The target is the phage tail assembly chaperone protein (E, or 41 or 14) from Alphaproteobacteria.

Target sequence: MITEIRHIIFSNDELKLVFQTVPLEGFDPSRRIMRVQVVEGPPPSVRLQSDGVSGPRGELEVESYQLARLIVAYCREKRIPLPKDALKTIHAQGDALCFSIMSTLG

Starting minibinder sequence: NLSKKELRKRAKAILKDPKVREFAAKKGLDAEAFLVLLDPGFRMPSGKPLSKKEIKKLVKLLEKAYKAYRKAKKKQ

Structure prediction before any mutation:
Amino acid sequence: MITEIRHIIFSNDELKLVFQTVPLEGFDPSRRIMRVQVVEGPPPSVRLQSDGVSGPRGELEVESYQLARLIVAYCREKRIPLPKDALKTIHAQGDALCFSIMSTLG
Amino acid sequence: NLSKKELRKRAKAILKDPKVREFAAKKGLDAEAFLVLLDPGFRMPSGKPLSKKEIKKLVKLLEKAYKAYRKAKKKQ
Repeated sequence: MITEIRHIIFSNDELKLVFQTVPLEGFDPSRRIMRVQVVEGPPPSVRLQSDGVSGPRGELEVESYQLARLIVAYCREKRIPLPKDALKTIHAQGDALCFSIMSTLG
Repeated sequence: NLSKKELRKRAKAILKDPKVREFAAKKGLDAEAFLVLLDPGFRMPSGKPLSKKEIKKLVKLLEKAYKAYRKAKKKQ
């Protein structure tokens, strides 16, 4: 049995681009993201702080299933290959998010 | 009260129509990405697949987009 693993690490700054690129209900992409806080799980989640003009905190919590959707959609947009038969996971790595893709051959 | 398998079938049925796929993609619901998430091989950090509750939430997002598509089509 041969196992191949890819790790795609989304830095904190790259996560800002994810949220500005892929539509998310309740988030105005024209707003400046001040902070992306990765909350370690399991499961991981994210707290977004946009500039405070629109609300008391300007804070939005992104649940794990939405985070997964956004990451996968962003990979598609950037043409990052996602093999169909590979096991795929996301997990927090400090302030970054790691998307792991594991293939088993044979 | 739908099973995970039935929820996946519902999502696939909604995504069969190319015009629905195009409309949903504009709302961040790319069809290929959605199918990746619904695949049993997609695992949360716990090592477990998406829960039925999580799959329901994803399918609800897609159904909301489909409903919006239907309303937009009727205004034409």

All structures and binding effects described here come from computation, not from measurement.

## Candidate 1: V20F

With V20F, predicted binding holds about steady against the starting design. Position 20 lies in the binder's second helix, where neither valine nor phenylalanine keeps a lasting contact with the target. Packing changes elsewhere, with binder F34 replacing binder L58 against target R69, for example, but there is no clear net benefit. The starting design remains the parent.

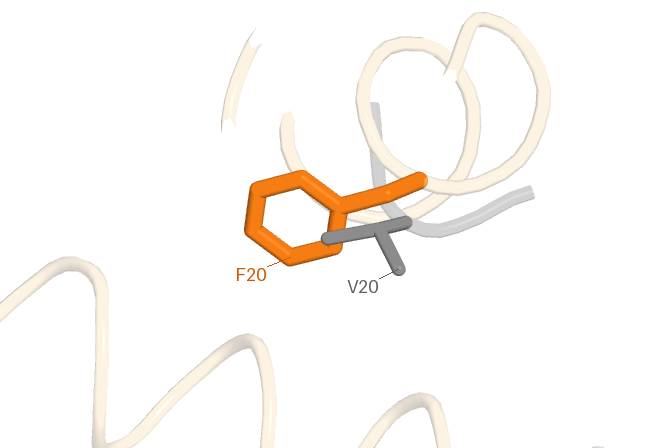
Close-up of V20F, with the old side chain gray and the new one orange; target residues, blue in other close-ups, are too distant to appear. The close-ups each come from a single predicted structure, whose polar contacts are dashed; the description keeps to bonds found in a majority of the models.

## Candidate 2: K4I

In mutant K4I, computed binding to the target is enhanced. This position in the binder's first helix has no persistent target partner as either lysine or isoleucine, so the contacts do not explain the gain. K4I is carried forward in the new parent.

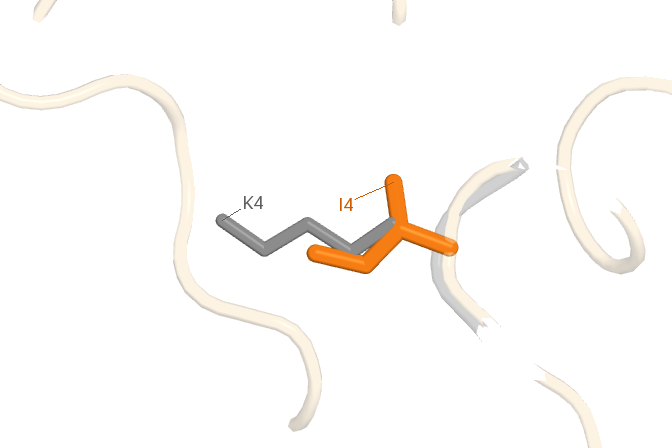
Close-up of K4I, with no target residue near enough to be drawn.

## Candidate 3: V36K

If the parent is given V36K, it is expected to bind the target far worse. V36, in the binder's third helix, rests against target V72 and K88, and with lysine there the binder can no longer be placed reliably. A plausible cause is that a long, positive side chain both spoils the nonpolar fit and repels target K88. Valine stays.

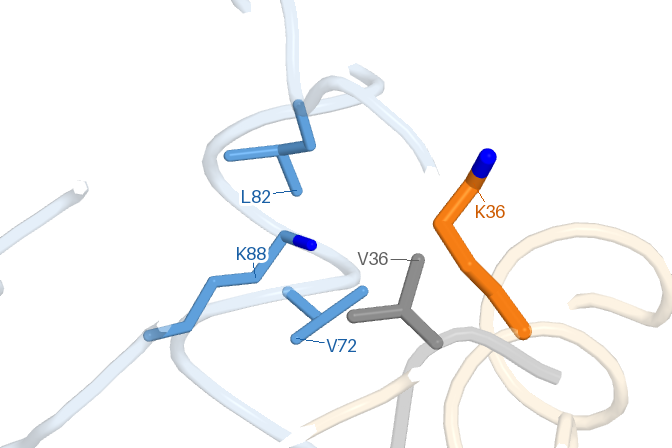
Close-up of V36K with target V72, L82 and K88.

## Candidate 4: K26F

The predicted effect of K26F is to lower affinity. Binder position 26, in the second helix, only grazes target P23 with either side chain. The aromatic ring therefore gains no real packing, although so marginal a contact leaves the decline unexplained. The parent keeps K26.

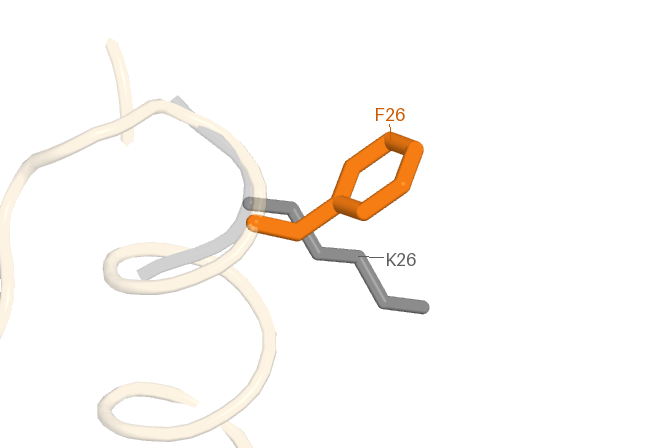
Close-up of K26F, with no target residue within drawing range.

## Candidate 5: F42V

The F42V variant is predicted to show much weaker binding than the parent. F42 reaches from a binder loop to target A68 on a helix and target K88 and F99 on strands. With valine, no dependable model of the complex emerges. Both side chains are hydrophobic, which suggests that the size and reach of the ring are needed to fill this space. The mutation is discarded.

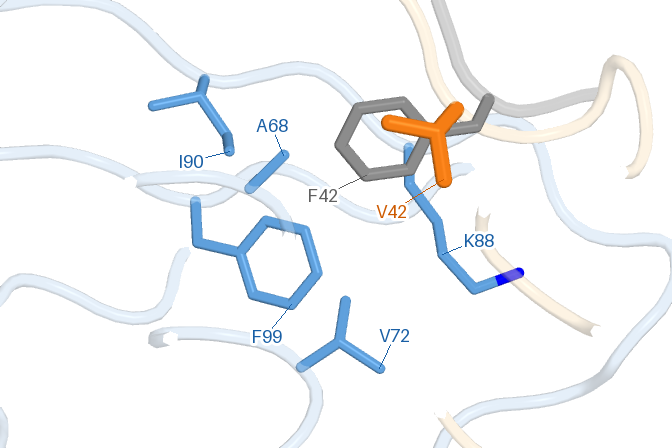
Close-up of F42V with target A68, V72, K88, I90 and F99.

## Candidate 6: K64Q

The K64Q variant is predicted to bind less strongly than the parent. K64, in the binder's fourth helix, forms a salt bridge with E25 in a target loop, whereas glutamine hardly reaches that residue. Glutamine is polar but neutral, so the loss of charge pairing is the likely cost. Lysine is retained.

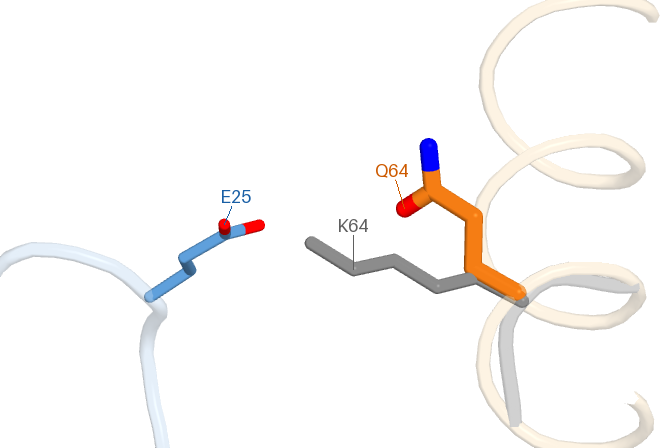
Close-up of K64Q with target E25.

## Candidate 7: D30L

With D30L, modelled binding deteriorates sharply relative to the parent. D30 sits in the loop before the binder's third helix and forms a salt bridge with target R76. The leucine variant has no well-defined bound position. Leucine can neither pair with a charge nor form side-chain hydrogen bonds, which probably makes it a poor match for this polar patch. The parent is unchanged.

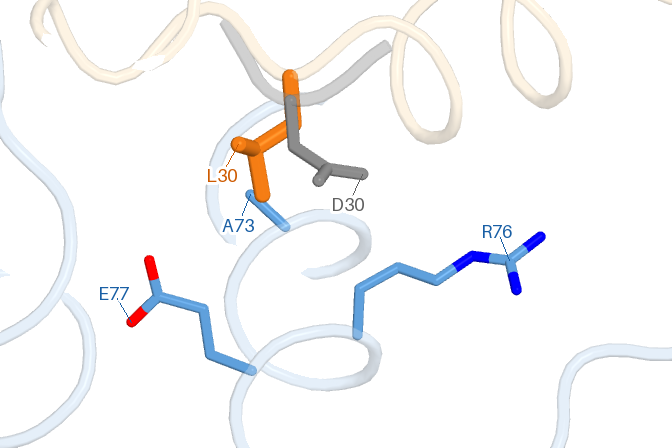
Close-up of D30L with target A73, R76 and E77.

## Candidate 8: G28K

In mutant G28K, predicted binding is diminished. The glycine, in a binder loop, makes a backbone hydrogen bond to target R69; the lysine loses this bond and lies against target P23 instead. Binder F34 also takes over from binder L58 in touching target R69. Glycine permits backbone angles that other residues resist, so it may be what lets the loop present its backbone to the arginine. G28 stays.

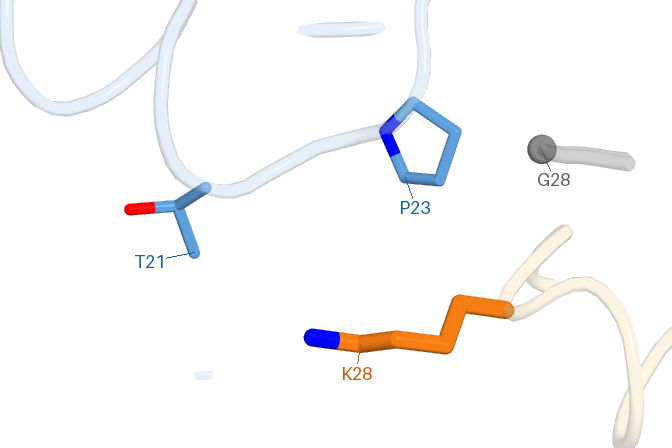
Close-up of G28K with target T21 and P23, the old binder superimposed on the new pose.

## Candidate 9: L37R

Given L37R, the binder is expected to bind the target worse. L37, in the binder's third helix, nestles against target A68, R69 and V72. Arginine instead lies against target Y65 and hydrogen bonds to it, and the binder shifts on the target.

Binder E32 and A33 find new partners, but the hydrogen bond from binder G28 to target R69 disappears, as do the contacts of binder D30 and E32 with target R76. The long, charged side chain seemingly cannot fit the original site, and its new hydrogen bond does not repay the disruption. The mutation is dropped.

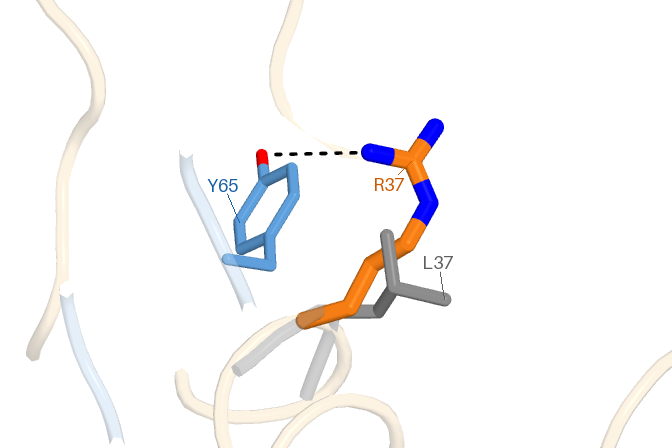
Close-up of L37R with target Y65, the old binder superimposed on the new pose.

## Candidate 10: E54D

The computed effect of E54D is to raise affinity substantially. In the binder's fourth helix, both glutamate and aspartate lean on target Y65, and the contact gained lies elsewhere, between binder P45 and target P42. Aspartate keeps the charge but is a methylene group shorter, which may let the surfaces settle together more comfortably. The contacts alone do not account for so large a gain. E54D joins K4I in the new parent.

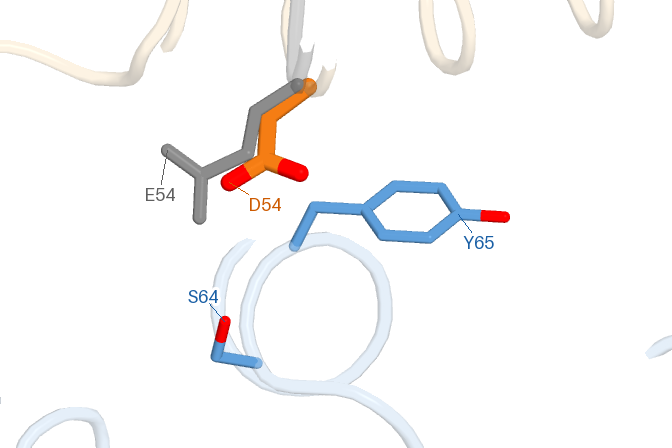
Close-up of E54D with target S64 and Y65.

## Candidate 11: D30Y

The D30Y variant is expected to show weaker binding than the parent. This binder loop position gives up its packing and salt bridge with target R76. Tyrosine instead meets target A73 and E77, hydrogen bonding to the latter, while binder E32 takes up a salt bridge with target R76. These substitutes may explain why the penalty is milder than for leucine, although that mutation is tested on an earlier parent. Aspartate is kept.

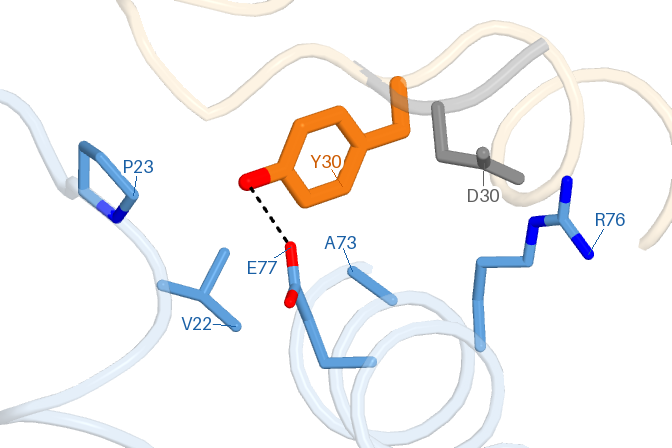
Close-up of D30Y with target V22, P23, A73, R76 and E77.

## Candidate 12: V36E

The V36E variant is predicted to bind far less strongly than the parent. Replacing the third-helix valine that touches target V72 and K88 again leaves the binder's placement uncertain. Glutamate could in principle pair with target K88, yet it incurs a large penalty, as lysine does. Since opposite charges both fare badly, the likelier requirement is compact, nonpolar packing. The parent keeps V36.

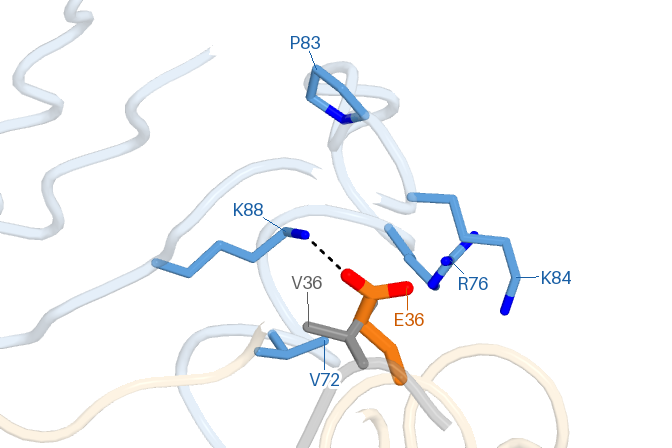
Close-up of V36E with target V72, R76, P83, K84 and K88.

## Candidate 13: L37V

With L37V, predicted binding improves over the parent. The smaller side chain in the binder's third helix still touches target A68 and R69 but no longer reaches target V72. Elsewhere, binder F34, F42 and M44 gain packing against target R69, F99 and I90, respectively, while binder P45 leaves target P42 and binder L58 leaves target R69. Trimming this side chain while keeping it nonpolar may allow its neighbours to seat better. The parent becomes K4I+L37V+E54D.

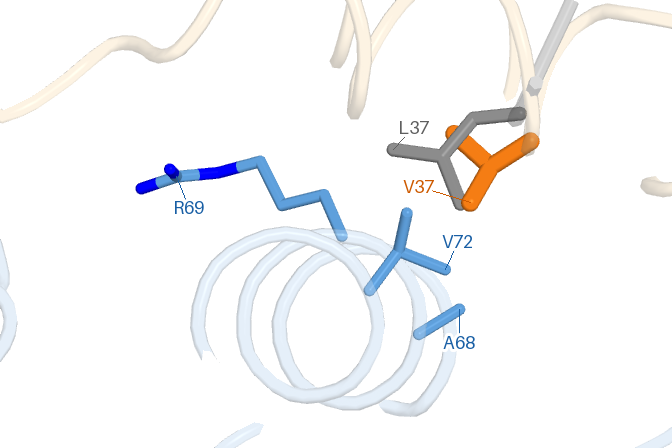
Close-up of L37V with target A68, R69 and V72.

## Candidate 14: V37F

If this parent is given V37F, it is expected to bind far worse. Binder V37 fits against target A68 and R69, whereas phenylalanine yields no trustworthy bound arrangement. The ring is probably too bulky for the gap between the binder and target helices. Together with the results for leucine and arginine, this points to a site that favors a small hydrophobic residue. V37 stays.

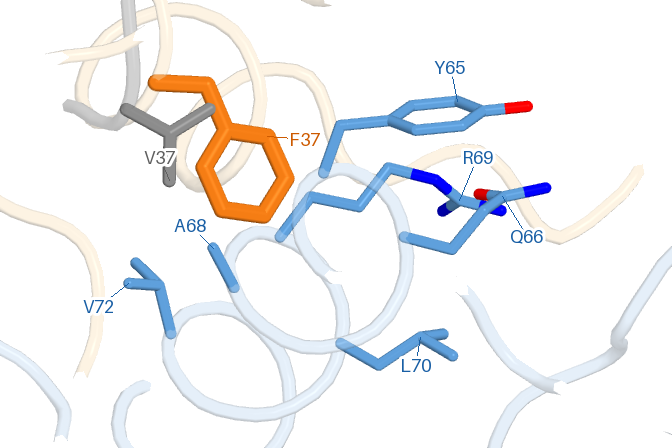
Close-up of V37F with target Y65, Q66, A68, R69, L70 and V72, the variant superimposed on the earlier design's pose.

## Candidate 15: K57R

K57R leaves the modelled affinity essentially unchanged. Either side chain, projecting from the binder's fourth helix, forms a salt bridge with target E63 and lies against target Y65. Arginine adds a hydrogen bond to that tyrosine, and binder D54 no longer sits close to the like charge of target E63, but binder F42 loses touch with target F99. The gains and the loss may cancel. The parent keeps K57.

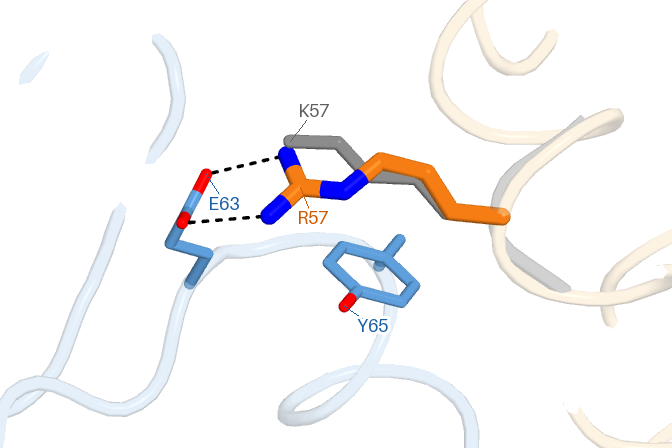
Close-up of K57R with target E63 and Y65.

## Candidate 16: D54Q

The D54Q variant is expected to bind less strongly than the parent. Glutamine at this fourth-helix position still touches target Y65, adds a hydrogen bond to target S64 and removes a negative charge from beside target E63. Other packing appears too, but binder F42 and M44 lose their contacts with target F99 and I90, respectively. Glutamine is about as long as glutamate, and both compare poorly with aspartate, suggesting that a short side chain matters more here than relief of charge repulsion. D54 is retained.

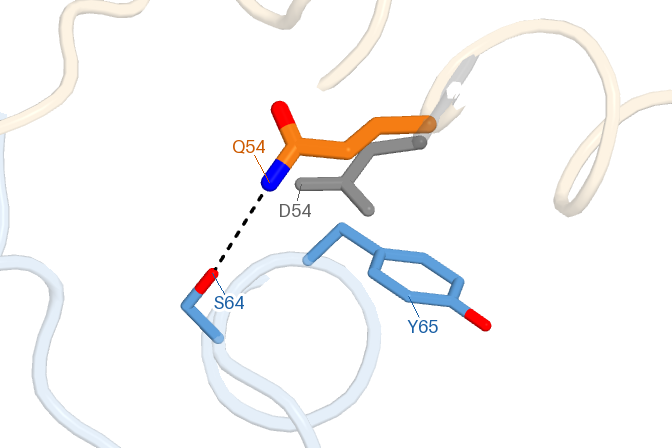
Close-up of D54Q with target S64 and Y65.

## What the predictions favor

The best design is K4I+L37V+E54D, which is predicted to bind far better than the starting design and has a confidently modelled interface.

Final sequence: NLSIKELRKRAKAILKDPKVREFAAKKGLDAEAFLVVLDPGFRMPSGKPLSKKDIKKLVKLLEKAYKAYRKAKKKQ

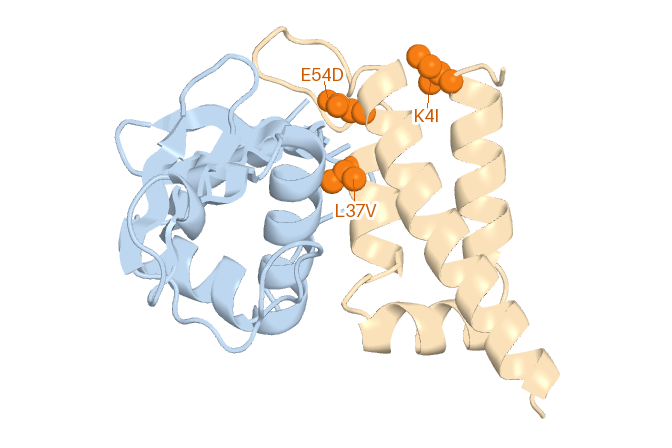
The whole final complex, with the target pale blue, the binder pale orange and the side chains changed by K4I+L37V+E54D shown as orange spheres.

The predictions favor a closely fitted nonpolar centre against target A68, V72 and the neighbouring strands. Binder positions 36 and 37 do best with valine among the residues tried, while position 42 favors the large ring of phenylalanine. Charge at 36 or 37, bulk at 37 and a small side chain at 42 are all disfavored. Binder G41 and R43 also make backbone hydrogen bonds with target K88, although no candidate tests them directly.

Around this centre, the models favor complementary charges: aspartate at binder position 30 for target R76, lysine at 64 for target E25, and either lysine or arginine at 57 for target E63. They also prefer glycine at binder position 28, whose backbone bonds to target R69, and a short aspartate at 54 beside target Y65. Away from the main interface, isoleucine at binder position 4 is favored and phenylalanine at 26 is not, for reasons the contacts do not reveal.

An added hydrogen bond is not enough to improve predicted binding in any of these candidates. The modelled target instead favors side chains sized to their sites, with the existing salt bridges left intact.